A minibinder against an Oxalobacteraceae response regulator receiver domain

The binder covers a surface formed by a helix near the target's N-terminus, the loop and strand that follow it, and the edge of a C-terminal helix. The target is the receiver domain of a transcriptional regulatory protein from Oxalobacteraceae, and the 67-residue binder meets it with its second and third helices. All structures and binding effects described here are computed predictions, not laboratory measurements.

Target sequence: MDEPAILVVDDSVDDIETVHVAASRAGVTLPIISVLDADAALRRLDGAAAGTFAFMLLDFNLPGVDGLTFLRQVRQHPVHARLPVVVLTASVNPRDRAAFLAAGADAFHVKTVRLEECLATLTAIFKHWPAPVAAS

Starting binder: SPFIEFLLKFPPEEAERIIDLVSLELAKQARKFAEEKGVDLEELYRALRKMYIETMETLREVRKERQ

Computed backbone of the complex, before any changes:
């Protein structure tokens, strides 16, 4: 009831599998709700009270509506405008980083193709952003 | 546990890599299973995460006992 979920917005099932392993490595036992596009993400947000999500992990390249456009929609959301948003993307373009931060992303991280680097980055994200520590 | 005894044969970094690779494969099979049987994938992933965490805790405790 009082435990929040983590919302993951990423169109790659392989990325979502990697997120699961990184969350394991970080000791995260909270629910992780994964959606494959911006429309599904908005439906989850529209149906959720404030505090339902601890933070959002957002991929830059979503089908249909790009991640930057979606972030702007989140920041205008009547309930979730202050939801922490961490962007993870393959783009190394400094203009993308600047654009996401200007649009209100709380953090921006580059996703690499090397599994160990990707896991390390995701593990650090899951250790840093607020999540209740579950009793074992 | 035979799995714990196997993992103890490796340095901690290598044992963790083995667990990471096994966990990634389990996540792939869990997705396929959930799609076939209509099982809640989030619950299945959450259970797998708890199993990962317990395995690492057990390894840490056994190593501590054997030092």
């Amino acid at each position: 009831m009082d435990e929040p979920a983590i919302l993951v917005v990423d169109d790659s099932v392989d990325d979502i599998e990697t997120v699961h392993v990184a969350a394991s490595r970080a000791g995260v036992t909270l629910p992780i709700i994964s959606v494959l596009d911006a429309d599904a993400a908005l439906r989850r947000l529209d149906g959720a009270a404030a505090g339902t999500f601890a933070f959002m992990l957002l991929d830059f390249n979503l089908p249909g509506v790009d991640g930057l456009t979606f972030l702007r929609q989140v920041r205008q959301h009547p309930v979730h405008a202050r939801l922490p948003v961490v962007v993870l993307t393959a783009s190394v373009n400094p203009r993308d980083r600047a654009a996401f931060l200007a649009a209100g992303a709380d953090a921006f991280h580059v996703k690499t193709v090397r599994l160990e680097e990707c896991l390390a980055t995701l593990t650090a994200i899951f250790k840093h952003w607020p999540a209740p520590v579950a009793a074992s | 546990s035979p799995f714990i005894e196997f993992l103890l044969k490796f340095p901690p970094e290598e044992a963790e890599r083995i667990i990471d690779l096994v966990s990634l494969e389990l996540a792939k099979q869990a997705r396929k299973f959930a799609e076939e049987k209509g099982v809640d994938l989030e619950e299945l992933y959450r259970a797998l995460r708890k199993m990962y965490i317990e395995t690492m805790e057990t390894l840490r405790e056994v190593r501590k006992e054997r030092q």

Each design mutates the binder of the running best, initially the starting sequence, and is compared with it.

Design 1. Leucine in place of Ala27 is predicted to boost binding. This second-helix position still lies against target Glu17 and His20, and the larger nonpolar side chain probably fills the space between them better. Binder Arg49 also gains a hydrogen bond to target His20, and binder Ile53 reaches target Ser24. This becomes the running best.

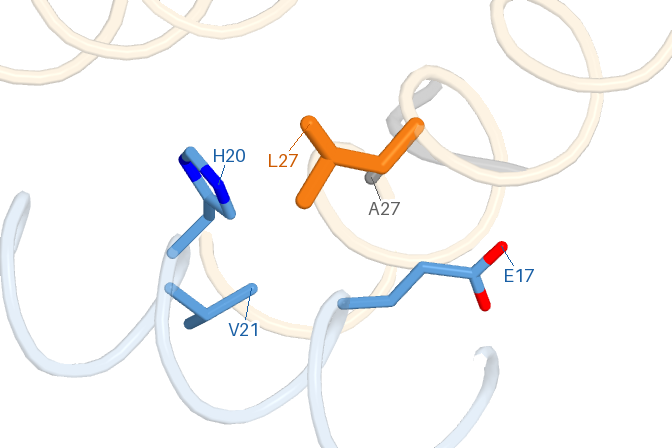
Leucine in place of Ala27 near target Glu17, His20 and Val21, with the old side chain gray, the new one orange and target residues blue. In every panel, a dashed line is a polar contact in that particular model; a bond that most other predictions lack is treated as absent in the text.

Design 2. With tryptophan in place of Ser23 and threonine in place of Arg46, the design ranks lower. Tryptophan, like serine, only grazes target Val21. In the third helix, Arg46 forms a salt bridge with target Glu3, hydrogen-bonds to the Thr29 backbone and rests against Pro31. The short threonine keeps none of these contacts, a plausible but unisolated cause.

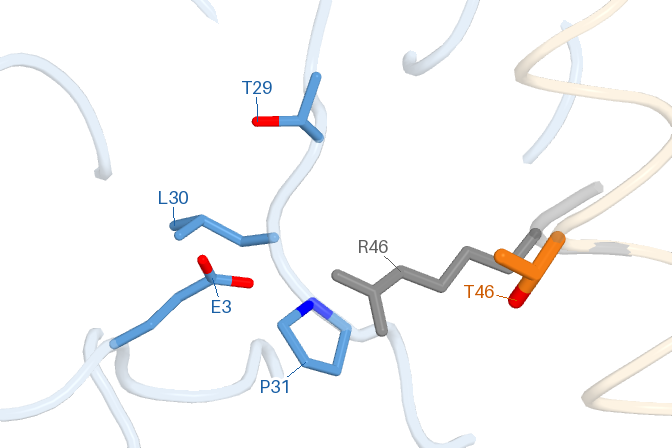
Threonine in place of Arg46, with target Glu3, Thr29, Leu30 and Pro31.

Design 3. Lysine in place of Arg46 and glutamine in place of Tyr52 are predicted to diminish binding sharply. No reliable pose emerges, so the new contacts are unknown. Lysine keeps the charge but has fewer hydrogen-bond donors, while glutamine removes a third-helix ring that covers target Ser24 and Arg25.

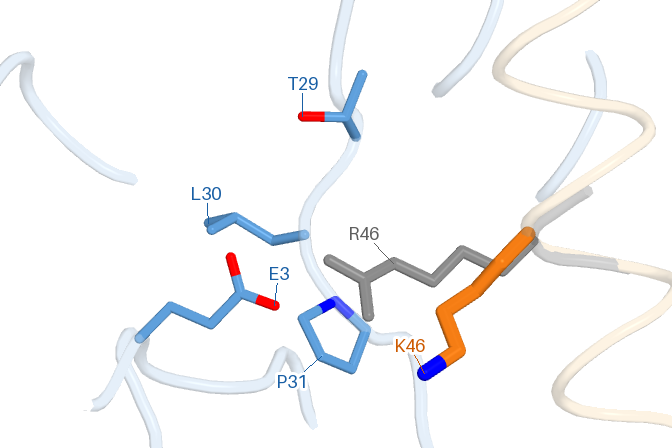
Lysine in place of Arg46, overlaid on the earlier pose near target Glu3, Thr29 and Pro31.

Design 4. For asparagine in place of Asp20 and leucine in place of Glu42, the predicted effect is strongly negative, and the binder's placement is uncertain. Asp20 pairs with target Arg25. Glu42 pairs with target Arg44, touches Ile33 and hydrogen-bonds to the Ser34 backbone. Neutral replacements cannot form those salt bridges, and either loss could be responsible.

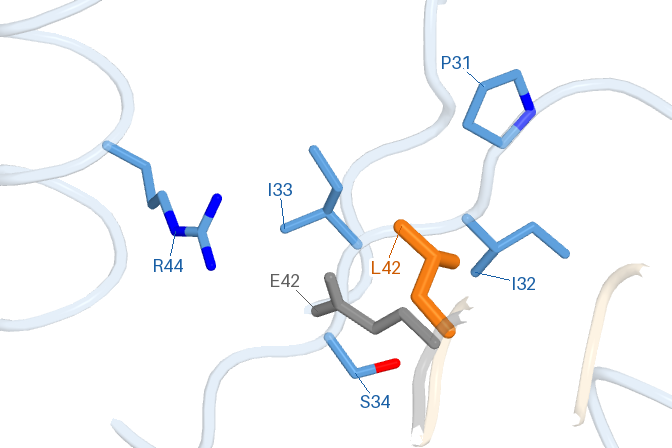
Leucine in place of Glu42, overlaid on the earlier pose near target Ile33, Ser34 and Arg44.

Design 5. Isoleucine in place of Arg31 is expected to reduce affinity greatly, and the complex cannot be modelled with confidence. From the second helix, Arg31 lies against target Val13 and forms a salt bridge with Glu17. Isoleucine offers only nonpolar contact, suggesting that this acidic site needs arginine's charge or reach.

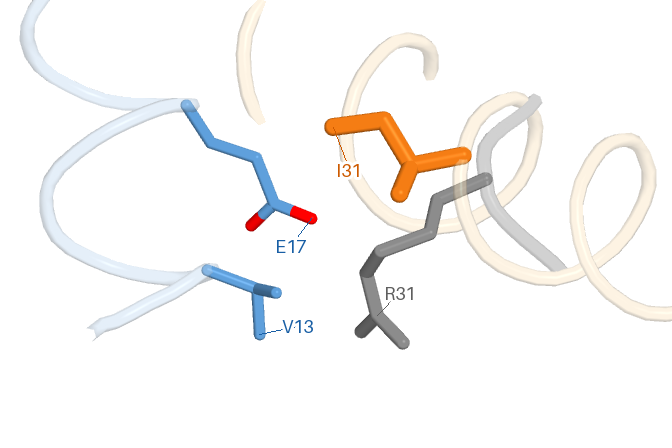
Isoleucine in place of Arg31, overlaid on the earlier pose near target Val13 and Glu17.

Design 6. Histidine in place of Arg31, combined with leucine in place of Glu42, ranks far lower and gives no dependable pose. The shorter, mostly neutral histidine is probably a poor partner for target Glu17, and leucine again cannot pair with target Arg44. Their separate effects are unresolved.

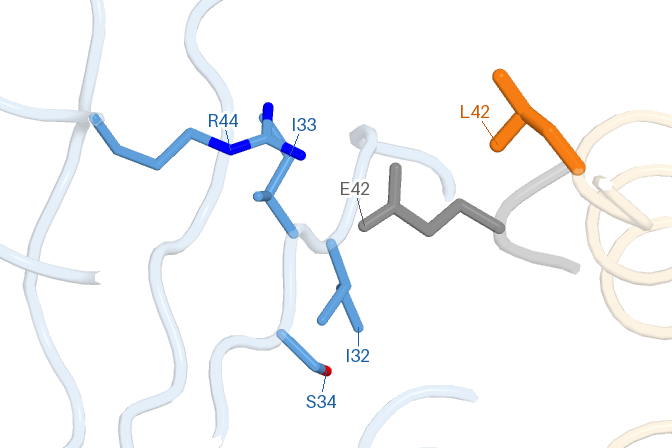
Leucine in place of Glu42, overlaid on the earlier pose beside target Ile32, Ile33, Ser34 and Arg44.

Design 7. Isoleucine in place of Tyr45 has a strongly negative predicted effect, leaving the binding mode undetermined. The tyrosine extends from the third helix to target His20. A short, branched side chain may be unable to span that distance.

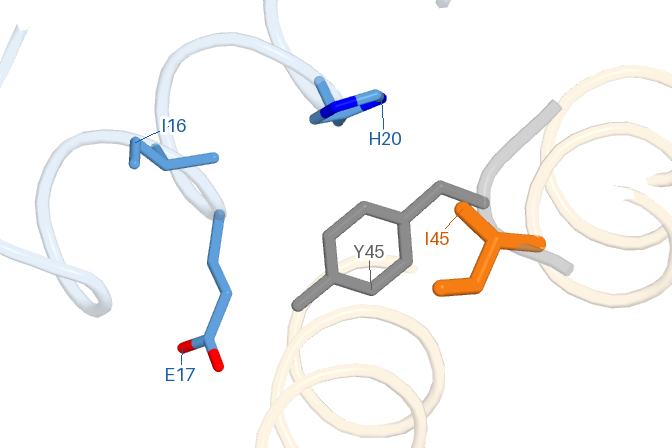
Isoleucine in place of Tyr45, overlaid on the earlier pose near target Ile16, Glu17 and His20.

Design 8. Glutamine in place of Glu16 and tyrosine in place of Phe33 are expected to enhance affinity. Glutamine settles against target Arg25, which the glutamate only brushes in the running best. Neither ring at binder position 33 holds a steady target contact, and binder Arg17 loses its salt bridge with target Glu116. The contacts do not clearly explain the gain. Both mutations are carried forward.

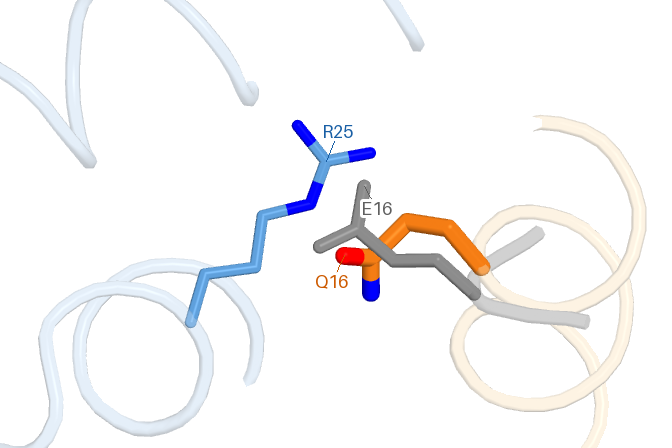
Glutamine in place of Glu16, with target Arg25.

Design 9. Histidine in place of Tyr45 and threonine in place of Ile53 are predicted to diminish binding markedly. Histidine adds hydrogen bonds to target Glu17 and His20, but threonine gives up isoleucine's contacts with target Ser24 and Gly27. Binder Arg31 gains a salt bridge with target Asp14, while binder Arg46 loses its hold on target Glu3, Thr29 and Pro31. The losses around the target loop appear to outweigh the new polar bonds.

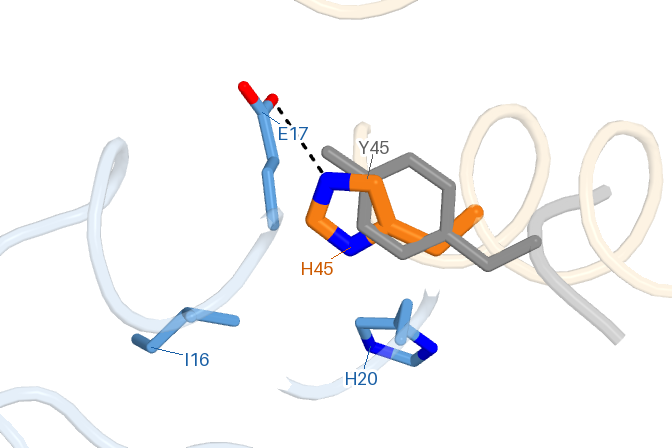
Histidine in place of Tyr45, with target Ile16, Glu17 and His20.

Design 10. With asparagine in place of Asp20 and isoleucine in place of Tyr52, the design ranks much lower and has no trustworthy pose. Asparagine would relieve a like-charge approach to target Glu116, but sacrifices the salt bridge with target Arg25. Tyr52 also touches that arginine, so the pair may weaken one site from two sides.

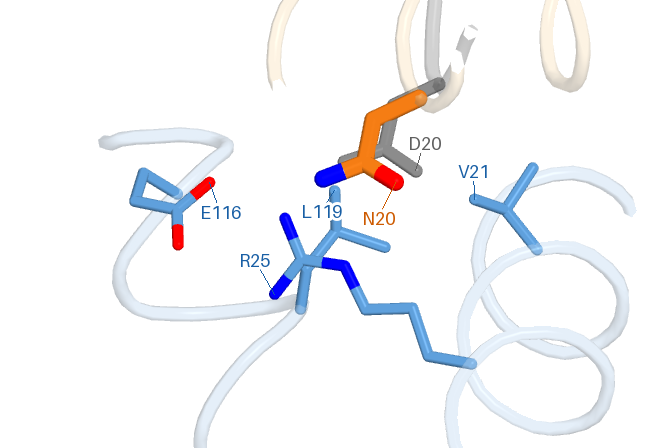
Asparagine in place of Asp20, overlaid on the earlier pose near target Val21, Arg25, Glu116 and Leu119.

Design 11. The predicted effect of proline in place of Leu27 and methionine in place of Tyr52 is strongly negative. The model cannot settle on a placement. Proline may distort the second helix where it meets target Glu17 and His20, although losing the ring over target Ser24 and Arg25 could also matter.

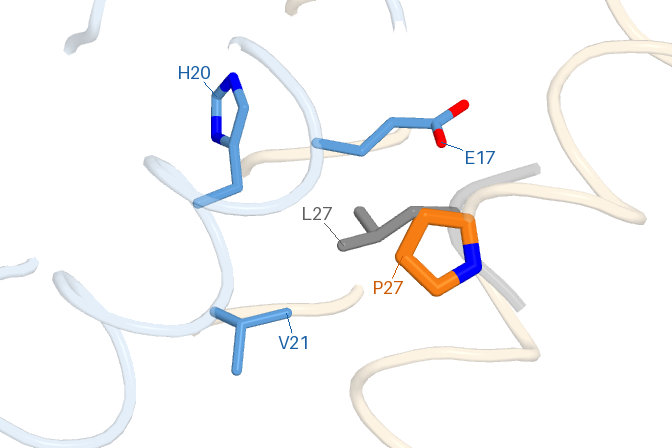
Proline in place of Leu27, near target Glu17, His20 and Val21.

Design 12. Tyrosine in place of Leu27 is expected to reduce affinity. It retains contact with target Glu17 and His20, reaches Val21 and hydrogen-bonds to Ser24, so lost contacts do not account for the result. With leucine ranking above both alanine and tyrosine, the site seems to prefer a medium-sized nonpolar group.

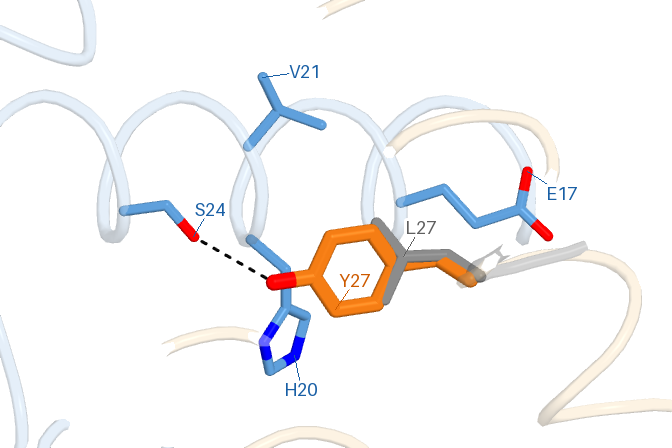
Tyrosine in place of Leu27, with target Glu17, His20, Val21 and Ser24.

Design 13. Lysine in place of Arg46 and glutamine in place of Tyr52, now made on the updated running best, again rank far lower. This time a pose is available: lysine makes no lasting target contact, and glutamine keeps target Ser24 but loses Arg25. Binder Leu27, Arg49 and Lys50 each shed a contact too. Positive charge alone apparently does not reproduce the interactions of Arg46.

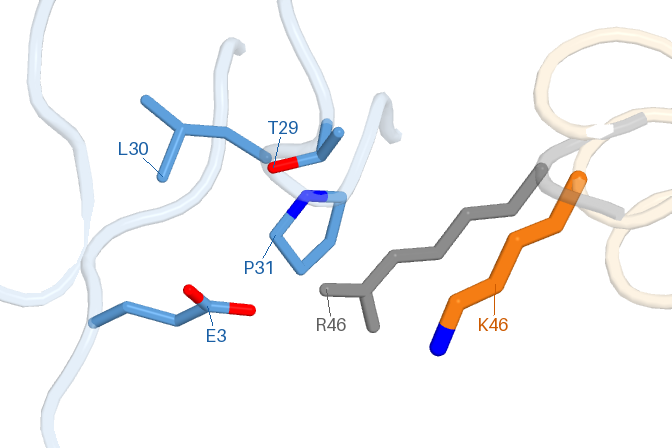
Lysine in place of Arg46, with target Glu3, Thr29, Leu30 and Pro31.

Design 14. Asparagine in place of Ile53 is predicted to diminish binding substantially. Isoleucine sits against target Ser24 and Gly27, where the helix turns into the loop. Asparagine only skims these and the neighbouring Val28 and Thr29, and binder Lys50 loses target Thr29. This turn probably needs nonpolar bulk, consistent with the threonine in design 9.

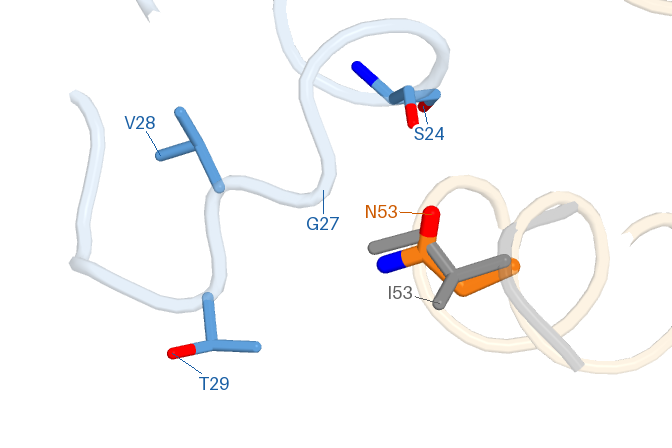
Asparagine in place of Ile53, with target Ser24, Gly27, Val28 and Thr29.

Design 15. Phenylalanine in place of Tyr45 ranks lower. The ring still meets target His20, though binder Arg49 loses contact with target Ala23. Only a hydroxyl is removed, so a polar tip may help here, even though the tyrosine shows no hydrogen bond to the target.

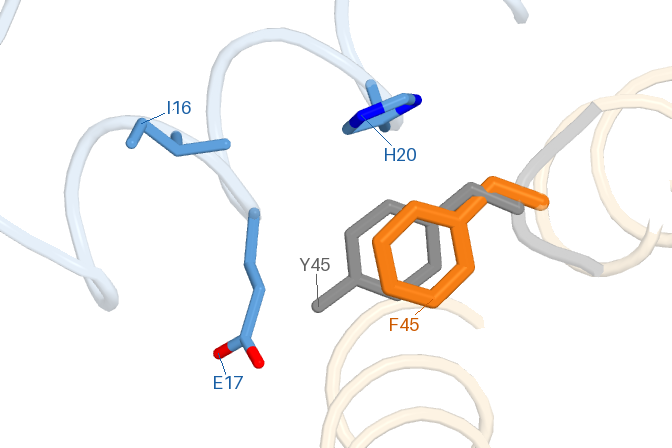
Phenylalanine in place of Tyr45, with target Ile16, Glu17 and His20.

Design 16. Leucine in place of Arg49 and glutamate in place of Tyr52 are expected to reduce affinity severely, and no credible complex results. Arg49 hydrogen-bonds to target His20 and the backbones of Val28 and Leu30, while lying against Ala23 and Ile32. Leucine's side chain cannot make those bonds, but the simultaneous loss of tyrosine prevents assigning the effect to it.

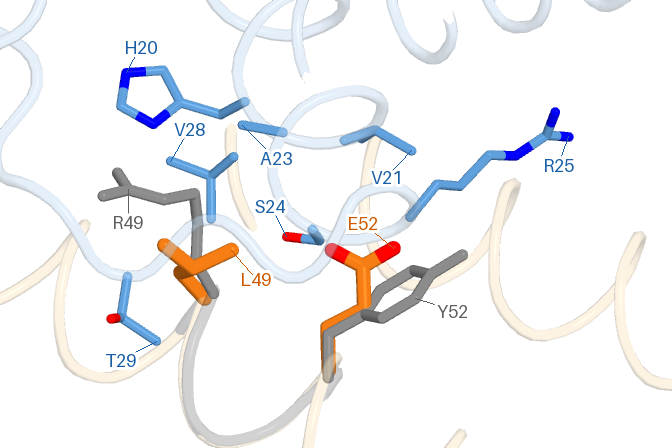
Leucine in place of Arg49 and glutamate in place of Tyr52, overlaid on the earlier pose near target His20, Ala23, Ser24, Arg25 and Val28.

Design 17. For asparagine in place of Arg46, the predicted effect is negative. The salt bridge with target Glu3 and the bond to the Thr29 backbone disappear, leaving faint contact with His20, Pro31 and Ile32. A new hydrogen bond from binder Tyr45 to target Glu17 does not compensate. This single mutation supports a preference for arginine's long, multiply bonding side chain.

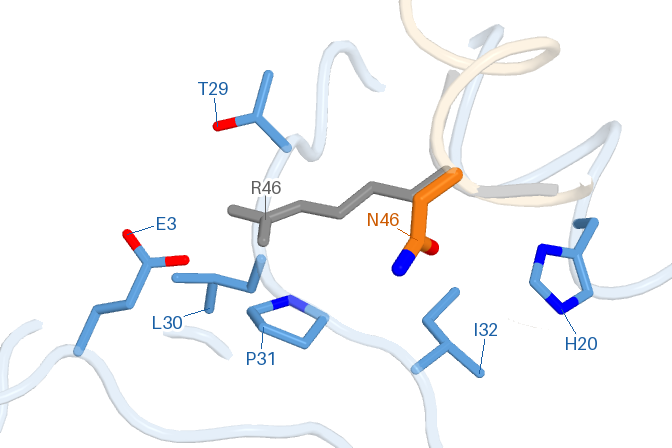
Asparagine in place of Arg46, with target Glu3, His20, Thr29, Pro31 and Ile32.

Design 18. Arginine in place of Tyr45 and isoleucine in place of Lys50 are predicted to boost binding. Arginine preserves the contact with target His20, whereas isoleucine touches target Thr29 more lightly than lysine does. Binder Arg49 rests less on target His20, and binder Ile53 loses target Ser24. A long, positive side chain may suit the vicinity of target Glu17, but the contacts leave the gain unexplained, and neither mutation is tested alone. Both are kept.

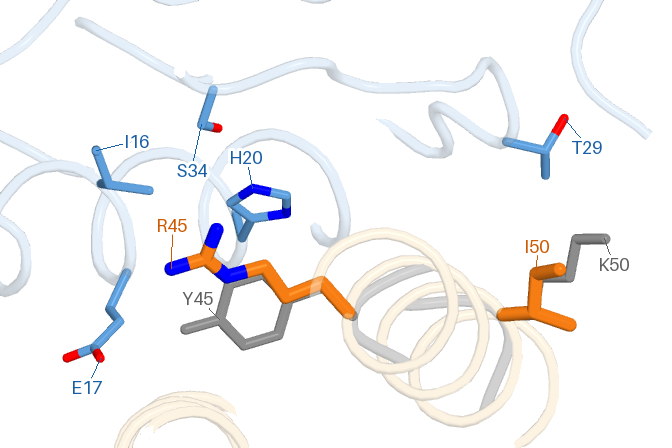
Arginine in place of Tyr45 and isoleucine in place of Lys50, with target Ile16, Glu17, His20, Thr29 and Ser34.

Design 18 is the best overall, carrying Gln16, Leu27, Tyr33, Arg45 and Ile50. It ranks far higher than the starting binder, and its interface is predicted with confidence.

Final binder: SPFIEFLLKFPPEEAQRIIDLVSLELLKQARKYAEEKGVDLEELRRALRIMYIETMETLREVRKERQ

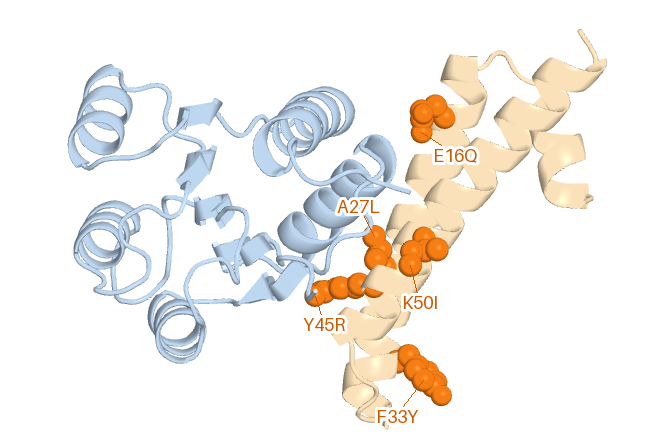
The final complex, with the target pale blue, the binder pale orange and side chains that differ from the start as orange spheres.

Against this target, the predictions favor a nonpolar centre bordered by long, charged side chains. Binder Leu24 and Leu27 cover the target helix around Glu17, His20 and Val21, and nonpolar Ile53 covers target Gly27. Single mutations support arginine at binder position 31, facing target Asp14 and Glu17, and at 46, bridging target Glu3 and the loop backbone. Position 45 appears to prefer a long, polar-tipped side chain beside target His20.

The predictions also favor retaining binder Arg49 against the loop backbone, Asp20 and Tyr52 around target Arg25, and Glu42 at the strand, although these are changed only in pairs. They disfavor removing the charges that pair with the target, shortening the interface arginines, placing tyrosine or proline at 27, and putting a small polar residue at 53. Added hydrogen bonds do not by themselves ensure better predicted binding.